Designing an antibody against an immunity 22 family protein

How can an antibody hold a surface where aspartates and glutamates surround a few hydrophobic and aromatic side chains? Carboxylates are well solvated, and covering them costs energy that new contacts must repay. This is the problem posed by the target, an immunity 22 family protein from Cellulophaga lytica, or possibly one domain of it. All structures and outcomes here are computed, and no affinity has been measured.

Target sequence: MSNIHLWIGNVNSSENEYDEYFDQDDEICGFCIDTGEEEYDEDFIGAIPKYEKLLDVKDILEDTILSKEEYQKVISICEQKGLNKVNATFYYSDTELKPDIRKMYNGLHYIGLFKSEMA

Starting antibody Fv: VH: EVQLLESGGGLVQPGGSLRLSCAASGFTIRSYFISWVRQAPGKGLEWVSAIFGVLGTTYYADSVKGRFTISRDNSKNTLYLQMNSLRAEDTAVYYCAKWDLFGKAIDFWGQGTLVTVSS VL: DIQMTQSPSSLSASVGDRVTITCRASQSVSRKLNWYQQKPGKAPKLLIYAASKLQSGVPSRFSGSGSGTDFTLTISSLQPEDFATYYCQQNKWPPTTFGQGTKVEIK

Predicted structure:
């Protein structure tokens, strides 16, 4: 089982602008800039399209590979951050990465590192 | 093991309707992008439609918008394609296609079901 | 929509040959390019994803390269089971689109 870093938030960017953050074309991508890495492994990122509509945190977690046992912990952290209704999430499997909890990533909050259903 | 079993293909007249089914096992269809991809006899591959997410967001190729409806029954782990107003150019083998966890590529294809639209 | 153009449309080759198939996108798709193999009467099978990454269970004689607009699938030593049609697919710009296919035939 791999652990995943999880980001969740309520973003107003267009779907295209949201998706461009992850693009690793000839230029360094937004995610790479925010993590301070030259590149990320596209095999291990869950870059889920943003929703137009806001959801409860528990519902958007169903679109991720987060282990069910972690749901309540994530929900509690989101409540503490004032994240009741959200429309975007992404996750990344790299246990050596150390995201800054005070920094926004593509307008999303870093929630933490959690167990996943990844085999 | 992942399995995708399509059914519901057949011979239909122009203007007619068919409903295709895809029974999935070995994974939960709600957690993945699941697509219909078609291949006309002797021709290449054309993506038709997809469904994803807790809200069941649907996506359609321009060639089928307004005529085809993708849906799923998560309790039966089954994907559907309702095809209305069928045309001769809809004649194809229709594949059910599962994308990987990260939505990068189609990692499993069903065997396909043939739809023939002919007078 | 992004047009994907494969070259050649078909080729004949012998067992043991090195085979190269190209795929060109009408605009940059970065590395979001996949390759599939399809044998007659069968569903496609994923070979390569993210331009160059080998899918689990695919023989190492298959390799992919490129980024942006120009991509190549290489079979280093053609085997009897490799006679098939090969498709590229871009997945950067909705809708996802496929090349027209390259048929590899035995000589």
């Amino acid at each position: 089982m791999s652990n995943i870093h999880l980001w969740i938030g309520n973003v107003n960017s267009s779907e295209n602008e949201y998706d461009e953050y992850f693009d690793q074309d000839d230029e360094i991508c937004g995610f790479c800039i925010d993590t301070g890495e030259e590149e990320y492994d596209e095999d291990f990122i869950g870059a889920i399209p943003k929703y137009e509509k806001l959801l409860d945190v528990k519902d958007i977690l169903e679109d991720t590979i987060l282990s069910k046992e972690e749901y309540q912990k994530v929900i509690s952290i989101c409540e503490q951050k004032g994240l009741n209704k959200v429309n975007a999430t992404f996750y990344y499997s790299d246990t050596e990465l150390k995201p800054d909890i005070r920094k926004m990533y593509n307008g999303l909050h870093y929630i933490g590192l959690f167990k996943s259903e990844m085999a | 093991e992942v399995q995708l079993l399509e059914s519901g293909g057949g011979l239909v007249q122009p203007g007619g309707s068919l409903r295709l089914s895809c029974a999935a096992s070995g994974f939960t269809i709600r957690s993945y992008f699941i697509s219909w991809v078609r291949q006309a006899p002797g021709k290449g591959l054309e993506w038709v439609s997809a469904i994803f997410g807790v809200l069941g967001t649907t996506y359609y190729a321009d060639s089928v918008k307004g005529r085809f409806t993708i849906s799923r029954d998560n309790s039966k782990n089954t994907l559907y394609l309702q095809m209305n107003s069928l045309r001769a150019e809809d004649t194809a083998v229709y594949y059910c296609a599962k994308w990987d966890l990260f939505g990068k590529a189609i990692d499993f294809w069903g065997q396909g079901t043939l739809v023939t639209v002919s007078s | 929509d992004i047009q994907m153009t494969q070259s050649p449309s078909s080729l004949s080759a012998s067992v043991g040959d090195r085979v190269t198939i190209t795929c060109r996108a009408s605009q940059s798709v970065s590395r979001k390019l996949n390759w599939y193999q399809q044998k007659p009467g069968k569903a496609p099978k994923l070979l390569i994803y993210a331009a160059s990454k080998l899918q689990s269970g695919v023989p190492s004689r298959f390799s992919g390269s490129g980024s942006g607009t120009d991509f190549t699938l290489t079979i280093s030593s053609l085997q009897p089971e490799d006679f098939a049609t090969y498709y590229c697919q871009q997945n950067k710009w909705p809708p996802t689109t496929f090349g027209q296919g390259t048929k590899v035939e035995i000589k």

HC and LC mark residues of the antibody's heavy and light chains, numbered sequentially along each. All other residues are the target's.

Problem: How does the starting design respond to HC Phe33→Leu + HC Val54→Tyr + LC Lys32→Arg?

Solution: Design 1 ranks worse. Originally, HC Phe33 rests on Pro49, while HC Val54 lies against Asp59 and hydrogen-bonds through its backbone to Tyr51 and Asp63. LC Lys32 has no consistent partner. The edited antibody cannot be placed reliably, and no single edit can be blamed.

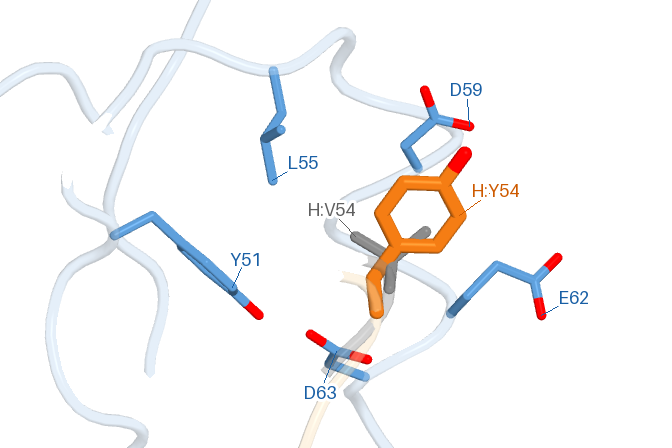
HC Val54→Tyr near Tyr51, Asp59 and Asp63, with the old side chain gray, the new one orange and target residues blue. Here and below, any dashes link polar atoms that lie close in one sampled model; the description keeps to bonds found in a majority of the models.

Problem: What about HC Val54→Tyr + LC Ser30→Thr + LC Arg31→Met?

Solution: The calculation disfavors design 2 and leaves its binding mode uncertain. LC Ser30 had hydrogen-bonded to Asp25, and LC Arg31 had grazed Gln24 and Glu39. Tyrosine, shared with design 1, may crowd the CDR-H2 backbone bonds, but it is never tested alone.

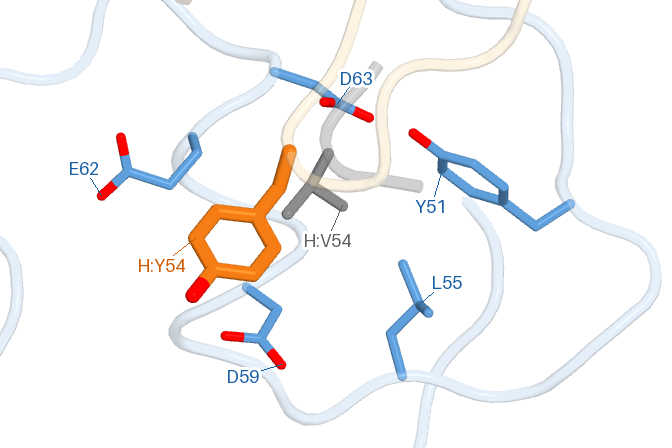
HC Val54→Tyr beside Tyr51, Leu55, Asp59, Glu62 and Asp63.

Problem: How does HC Gly53→Ile + LC Ser30→Asn + LC Lys92→His fare?

Solution: Predicted affinity falls for design 3, which has no dependable placement. Isoleucine adds bulk where HC Gly53 skims Tyr51 and Asp63, and asparagine alters a hydrogen-bond partner of Asp25. Mostly neutral histidine is probably a poor substitute for LC Lys92, which forms salt bridges with Asp23 and Asp25.

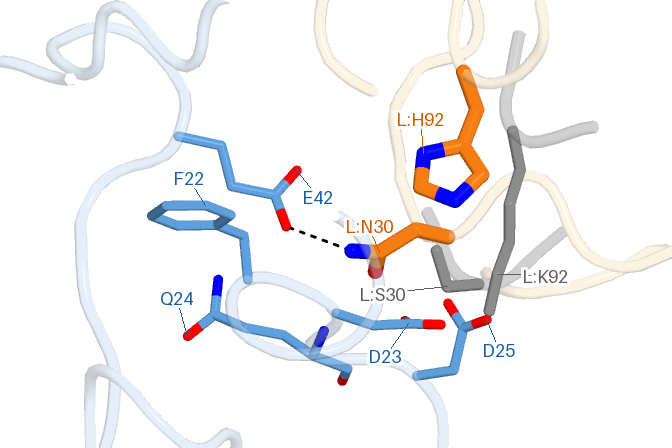
LC Ser30→Asn + LC Lys92→His near Asp23, Gln24 and Asp25.

Problem: What follows from HC Arg30→Ser + HC Phe102→Tyr + HC Lys104→Phe?

Solution: Design 4 is computed to be unfavorable, and its pose is unresolved. HC Arg30 had touched Glu62, HC Lys104 had touched Glu42, and HC Phe102 had nestled against Asp43 through Gly46, Tyr91 and Met118. Removing positive charges beside glutamates is a plausible cause, though the added hydroxyl could also matter.

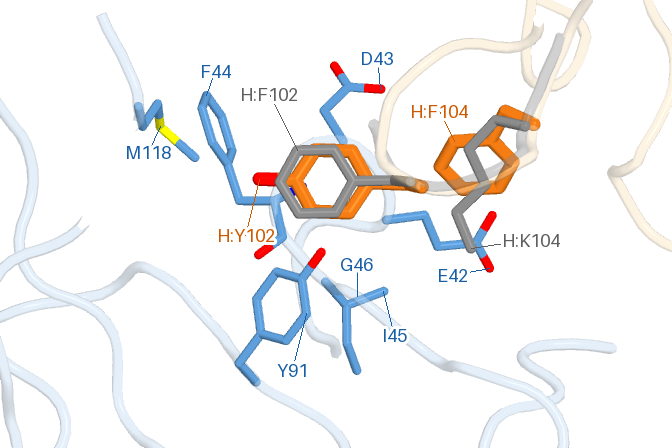
HC Phe102→Tyr + HC Lys104→Phe, overlaid on the earlier pose near Glu42, Phe44 and Tyr91.

Problem: How does HC Phe102→Trp + LC Ser28→Leu + LC Tyr49→Lys compare with the start?

Solution: Design 5 ranks better and becomes the best design so far, carrying all three edits forward. In CDR-H3, the larger ring of HC Trp102 keeps most of phenylalanine's contacts, leaving Met118 and reaching Ile65 and Ser93. HC Lys104 gains a hydrogen bond to the Ile45 backbone. LC Leu28 only brushes Asp25 and Asp26, while framework residue LC Lys49 loses tyrosine's contact with Asp43. Tryptophan's reach may help, but its share is unknown.

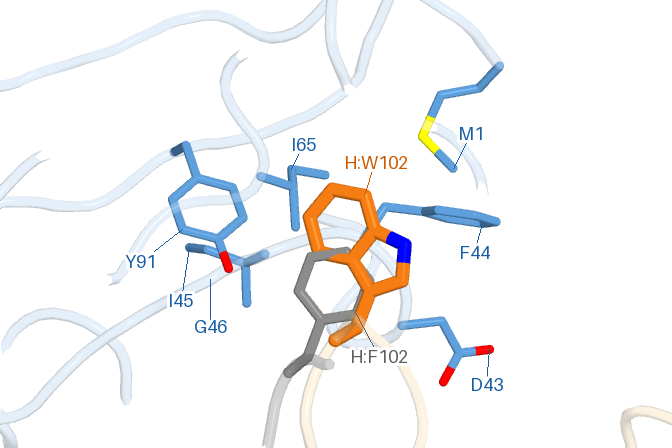
HC Phe102→Trp among Phe44, Ile45, Gly46, Ile65 and Tyr91.

Problem: What does HC Leu101→Lys do to design 5?

Solution: Predicted affinity drops in design 6. HC Leu101 had made a hydrophobic contact with Ile65, and the lysine variant finds no reliable position on the target. In these surroundings, the new charge may lack a suitable partner.

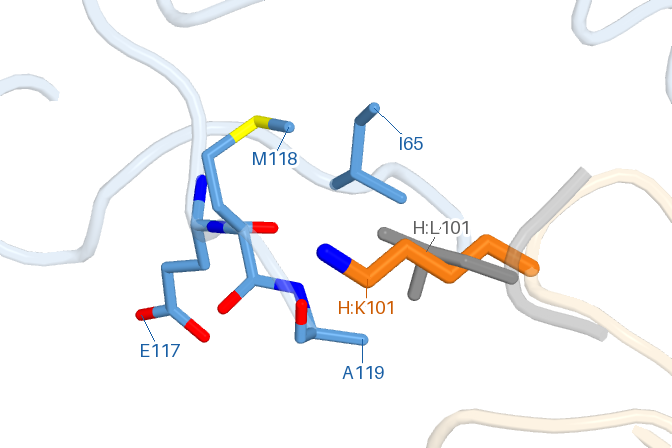
HC Leu101→Lys, overlaid on the earlier pose near Ile65 and Met118.

Problem: And HC Leu101→Lys + HC Trp102→Arg + LC Pro95→Tyr?

Solution: Design 7 is strongly favored by the calculation, and all three edits pass into the best design so far. HC Lys101 keeps the Ile65 contact and hydrogen-bonds to the Glu62 backbone. HC Arg102 lies along Phe44, Ile45, Gly46 and Tyr91, adding hydrogen bonds to the Phe44 backbone and Ser93. Both side chains offer a greasy stem with a hydrogen-bonding tip. Elsewhere, HC Arg30 pairs with Glu62, LC Lys32 pairs with Asp23, and LC Ser30 bonds to the Gln24 backbone. Since the lysine alone ranks worse, the gain needs at least one companion edit. Arginine seems likelier, as LC Tyr95 makes no lasting target contact.

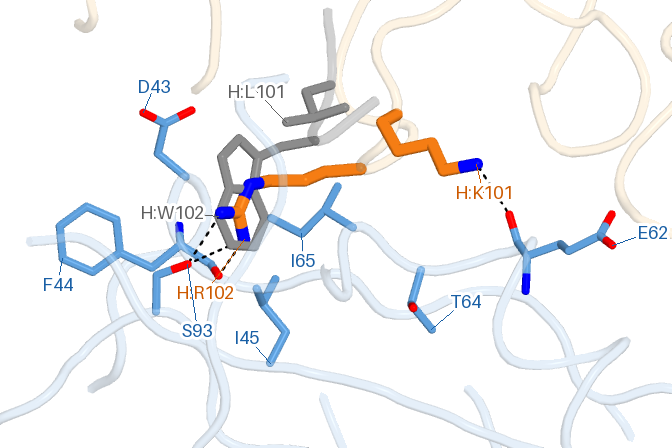
HC Trp102→Arg + HC Leu101→Lys near Phe44, Ile45, Glu62, Ile65 and Ser93.

Problem: How does design 7 take HC Ser31→Phe + HC Tyr59→Phe + LC Lys32→Pro?

Solution: Design 8 ranks worse. HC Phe31 covers Asp63, Thr64 and Ile65, where serine merely grazed Glu62, but the antibody shifts. HC Lys101 loses Glu62 and Ile65, and HC Arg30 approaches the like-charged Lys68. The other edits remove the HC Tyr59 hydrogen bond to Glu15 and the LC Lys32 salt bridge to Asp23. The new packing apparently cannot repay these losses.

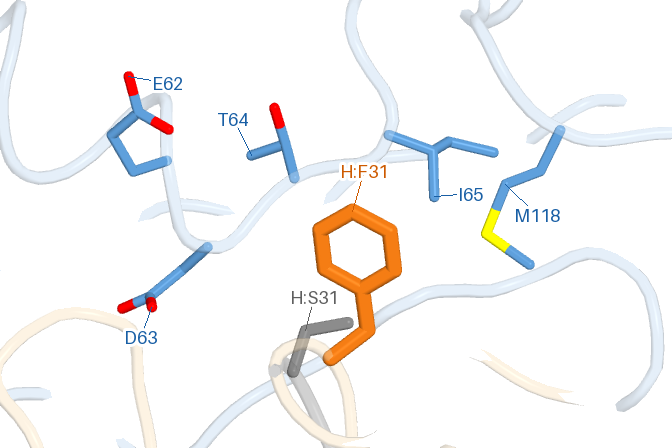
HC Ser31→Phe near Asp63, Thr64 and Ile65, with the old binder overlaid on the new pose.

Problem: What is the effect of HC Phe33→Lys alone?

Solution: Predicted affinity falls steeply, and design 9 has no trustworthy pose. HC Phe33, in CDR-H1, had lain against Pro49. Aromatic faces pair well with proline rings, which probably makes a flexible, charged side chain unsuitable here.

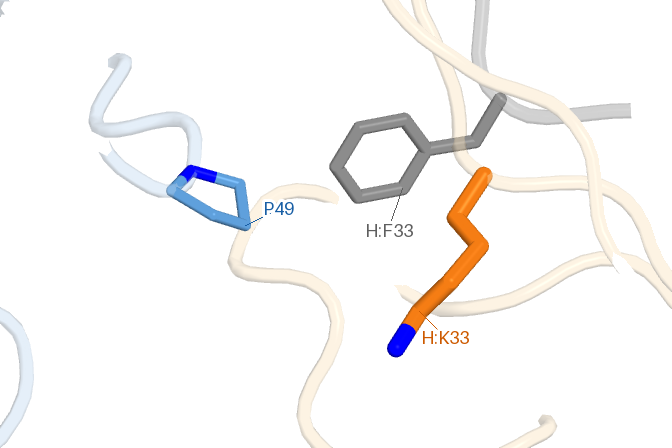
HC Phe33→Lys beside Pro49.

Problem: Does LC Arg31→Lys make a difference?

Solution: Design 10 ranks far worse, despite the unchanged charge. In design 7, this CDR-L1 arginine forms a salt bridge with Glu39 and touches Glu42. Lysine instead turns toward Asp25 and pairs with Asp26, and LC Lys32 loses Asp23. Arginine's reach and broad guanidinium group may keep the loop's charges properly paired.

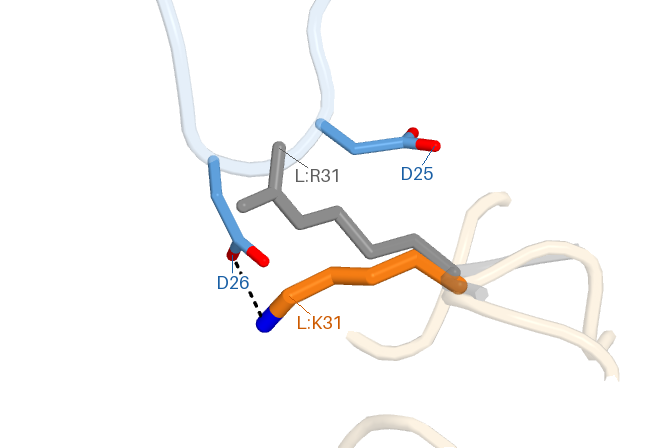
LC Arg31→Lys near Asp25 and Asp26, with the old binder overlaid on the new pose.

Problem: What happens with HC Lys104→Tyr + LC Ser30→Glu + LC Arg31→Phe?

Solution: The calculation strongly disfavors design 11 and cannot settle its placement. HC Lys104 had bonded to the Glu42 backbone, LC Ser30 to Gln24, Asp25 and Glu42, and LC Arg31 to Glu39. Removing positive charges while adding a carboxylate probably creates repulsion in this acidic region.

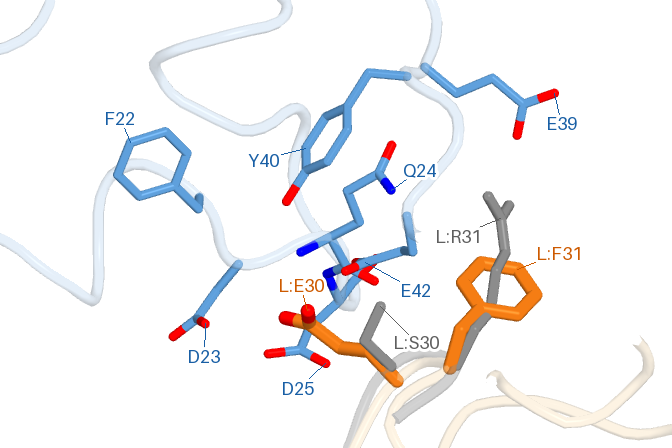
LC Ser30→Glu + LC Arg31→Phe, overlaid on the earlier pose near Asp25, Glu39 and Glu42.

Problem: How is HC Phe52→Leu received?

Solution: Design 12 is computed to be much less favorable, with no convincing pose. HC Phe52 had sat against Ile48. Leucine is also hydrophobic, so the size and flat shape of phenylalanine may be what counts.

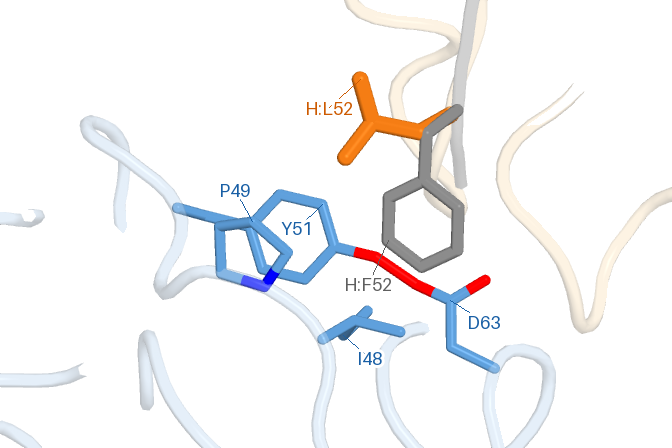
HC Phe52→Leu near Ile48, Pro49 and Tyr51.

Problem: What comes of LC Lys53→Asn?

Solution: Predicted affinity falls sharply for design 13, and its binding mode is unclear. LC Lys53, in CDR-L2, lies against Asp43 in design 7. Shorter, neutral asparagine presumably gives up both that contact and the electrostatic attraction.

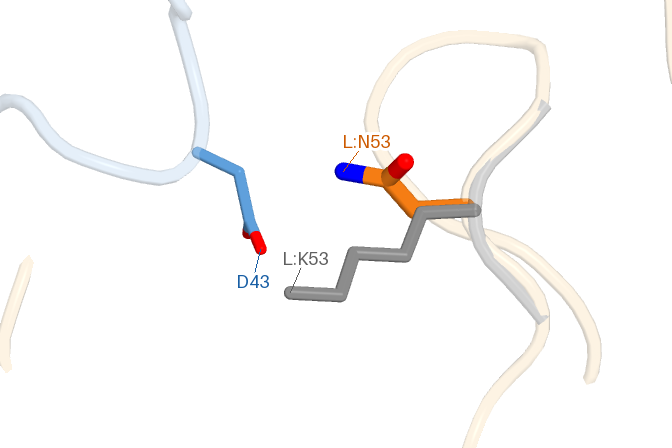
LC Lys53→Asn, overlaid on the earlier pose beside Asp43.

Problem: Where does HC Phe52→His rank?

Solution: Far below the best design so far, and design 14 also lacks a reliable pose. Histidine offers Ile48 a flat ring, but a smaller, more polar one. Together with design 12, this suggests a need for both size and hydrophobicity.

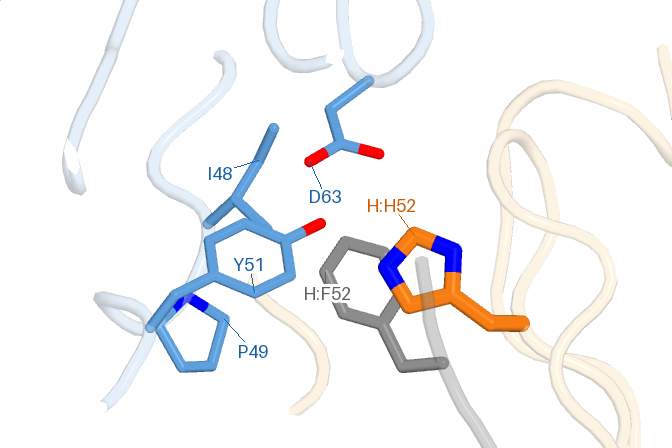
HC Phe52→His near Ile48, Pro49 and Tyr51.

Problem: What does LC Lys49→Tyr, a return to the starting residue, do?

Solution: Predicted affinity rises, and design 15 keeps the edit. In design 7, LC Lys49 has acquired a salt bridge with Asp43. Tyrosine replaces this with a hydrogen bond and close packing against the same residue, although HC Lys104 loses contact with Ile45. With LC Lys53 already supplying charge there, a ring and hydroxyl may be more useful than another lysine.

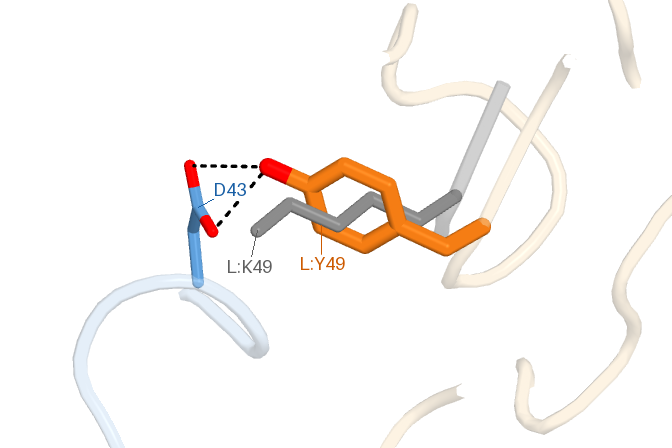
LC Lys49→Tyr beside Asp43.

Design 15 is the best overall, ranking far better than the start and with a confidently predicted interface. Its net edits are HC Leu101→Lys + HC Phe102→Arg + LC Ser28→Leu + LC Pro95→Tyr.

Final sequence: VH: EVQLLESGGGLVQPGGSLRLSCAASGFTIRSYFISWVRQAPGKGLEWVSAIFGVLGTTYYADSVKGRFTISRDNSKNTLYLQMNSLRAEDTAVYYCAKWDKRGKAIDFWGQGTLVTVSS VL: DIQMTQSPSSLSASVGDRVTITCRASQLVSRKLNWYQQKPGKAPKLLIYAASKLQSGVPSRFSGSGSGTDFTLTISSLQPEDFATYYCQQNKWPYTTFGQGTKVEIK

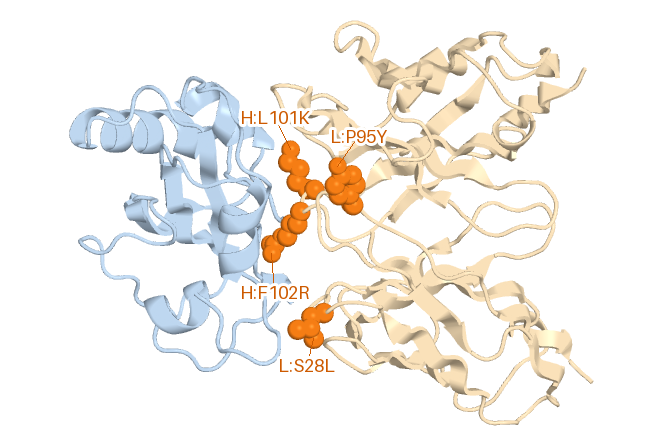
The final complex, with the target pale blue, the binder pale orange and side chains that differ from the start as orange spheres.

What does this target want? The predictions favor a hydrophobic center, with phenylalanines at HC 33 and HC 52 covering Ile48, Pro49 and Tyr51, while HC Val54 bonds through its backbone to Tyr51 and Asp63. Around it they favor well-placed positive charges: HC Arg30 at Asp59 and Glu62, LC Arg31 at Glu39, LC Lys32 and LC Lys92 at Asp23, and LC Lys53 at Asp41 and Asp43. LC Tyr49 and LC Ser30 add hydrogen bonds to Asp43 and Asp25. In CDR-H3, long side chains that both pack and donate hydrogen bonds, HC Lys101 and HC Arg102, are favored as part of a combination.

The clearest things to avoid, by these predictions, are smaller or polar replacements for HC Phe52, a charge at HC 33, a short neutral residue at LC 53 and lysine at LC 31. Combined edits also caution against bulk at HC 53 and HC 54 and a carboxylate at LC 30. Even on so acidic a surface, a positive charge is favored only where its side chain fits.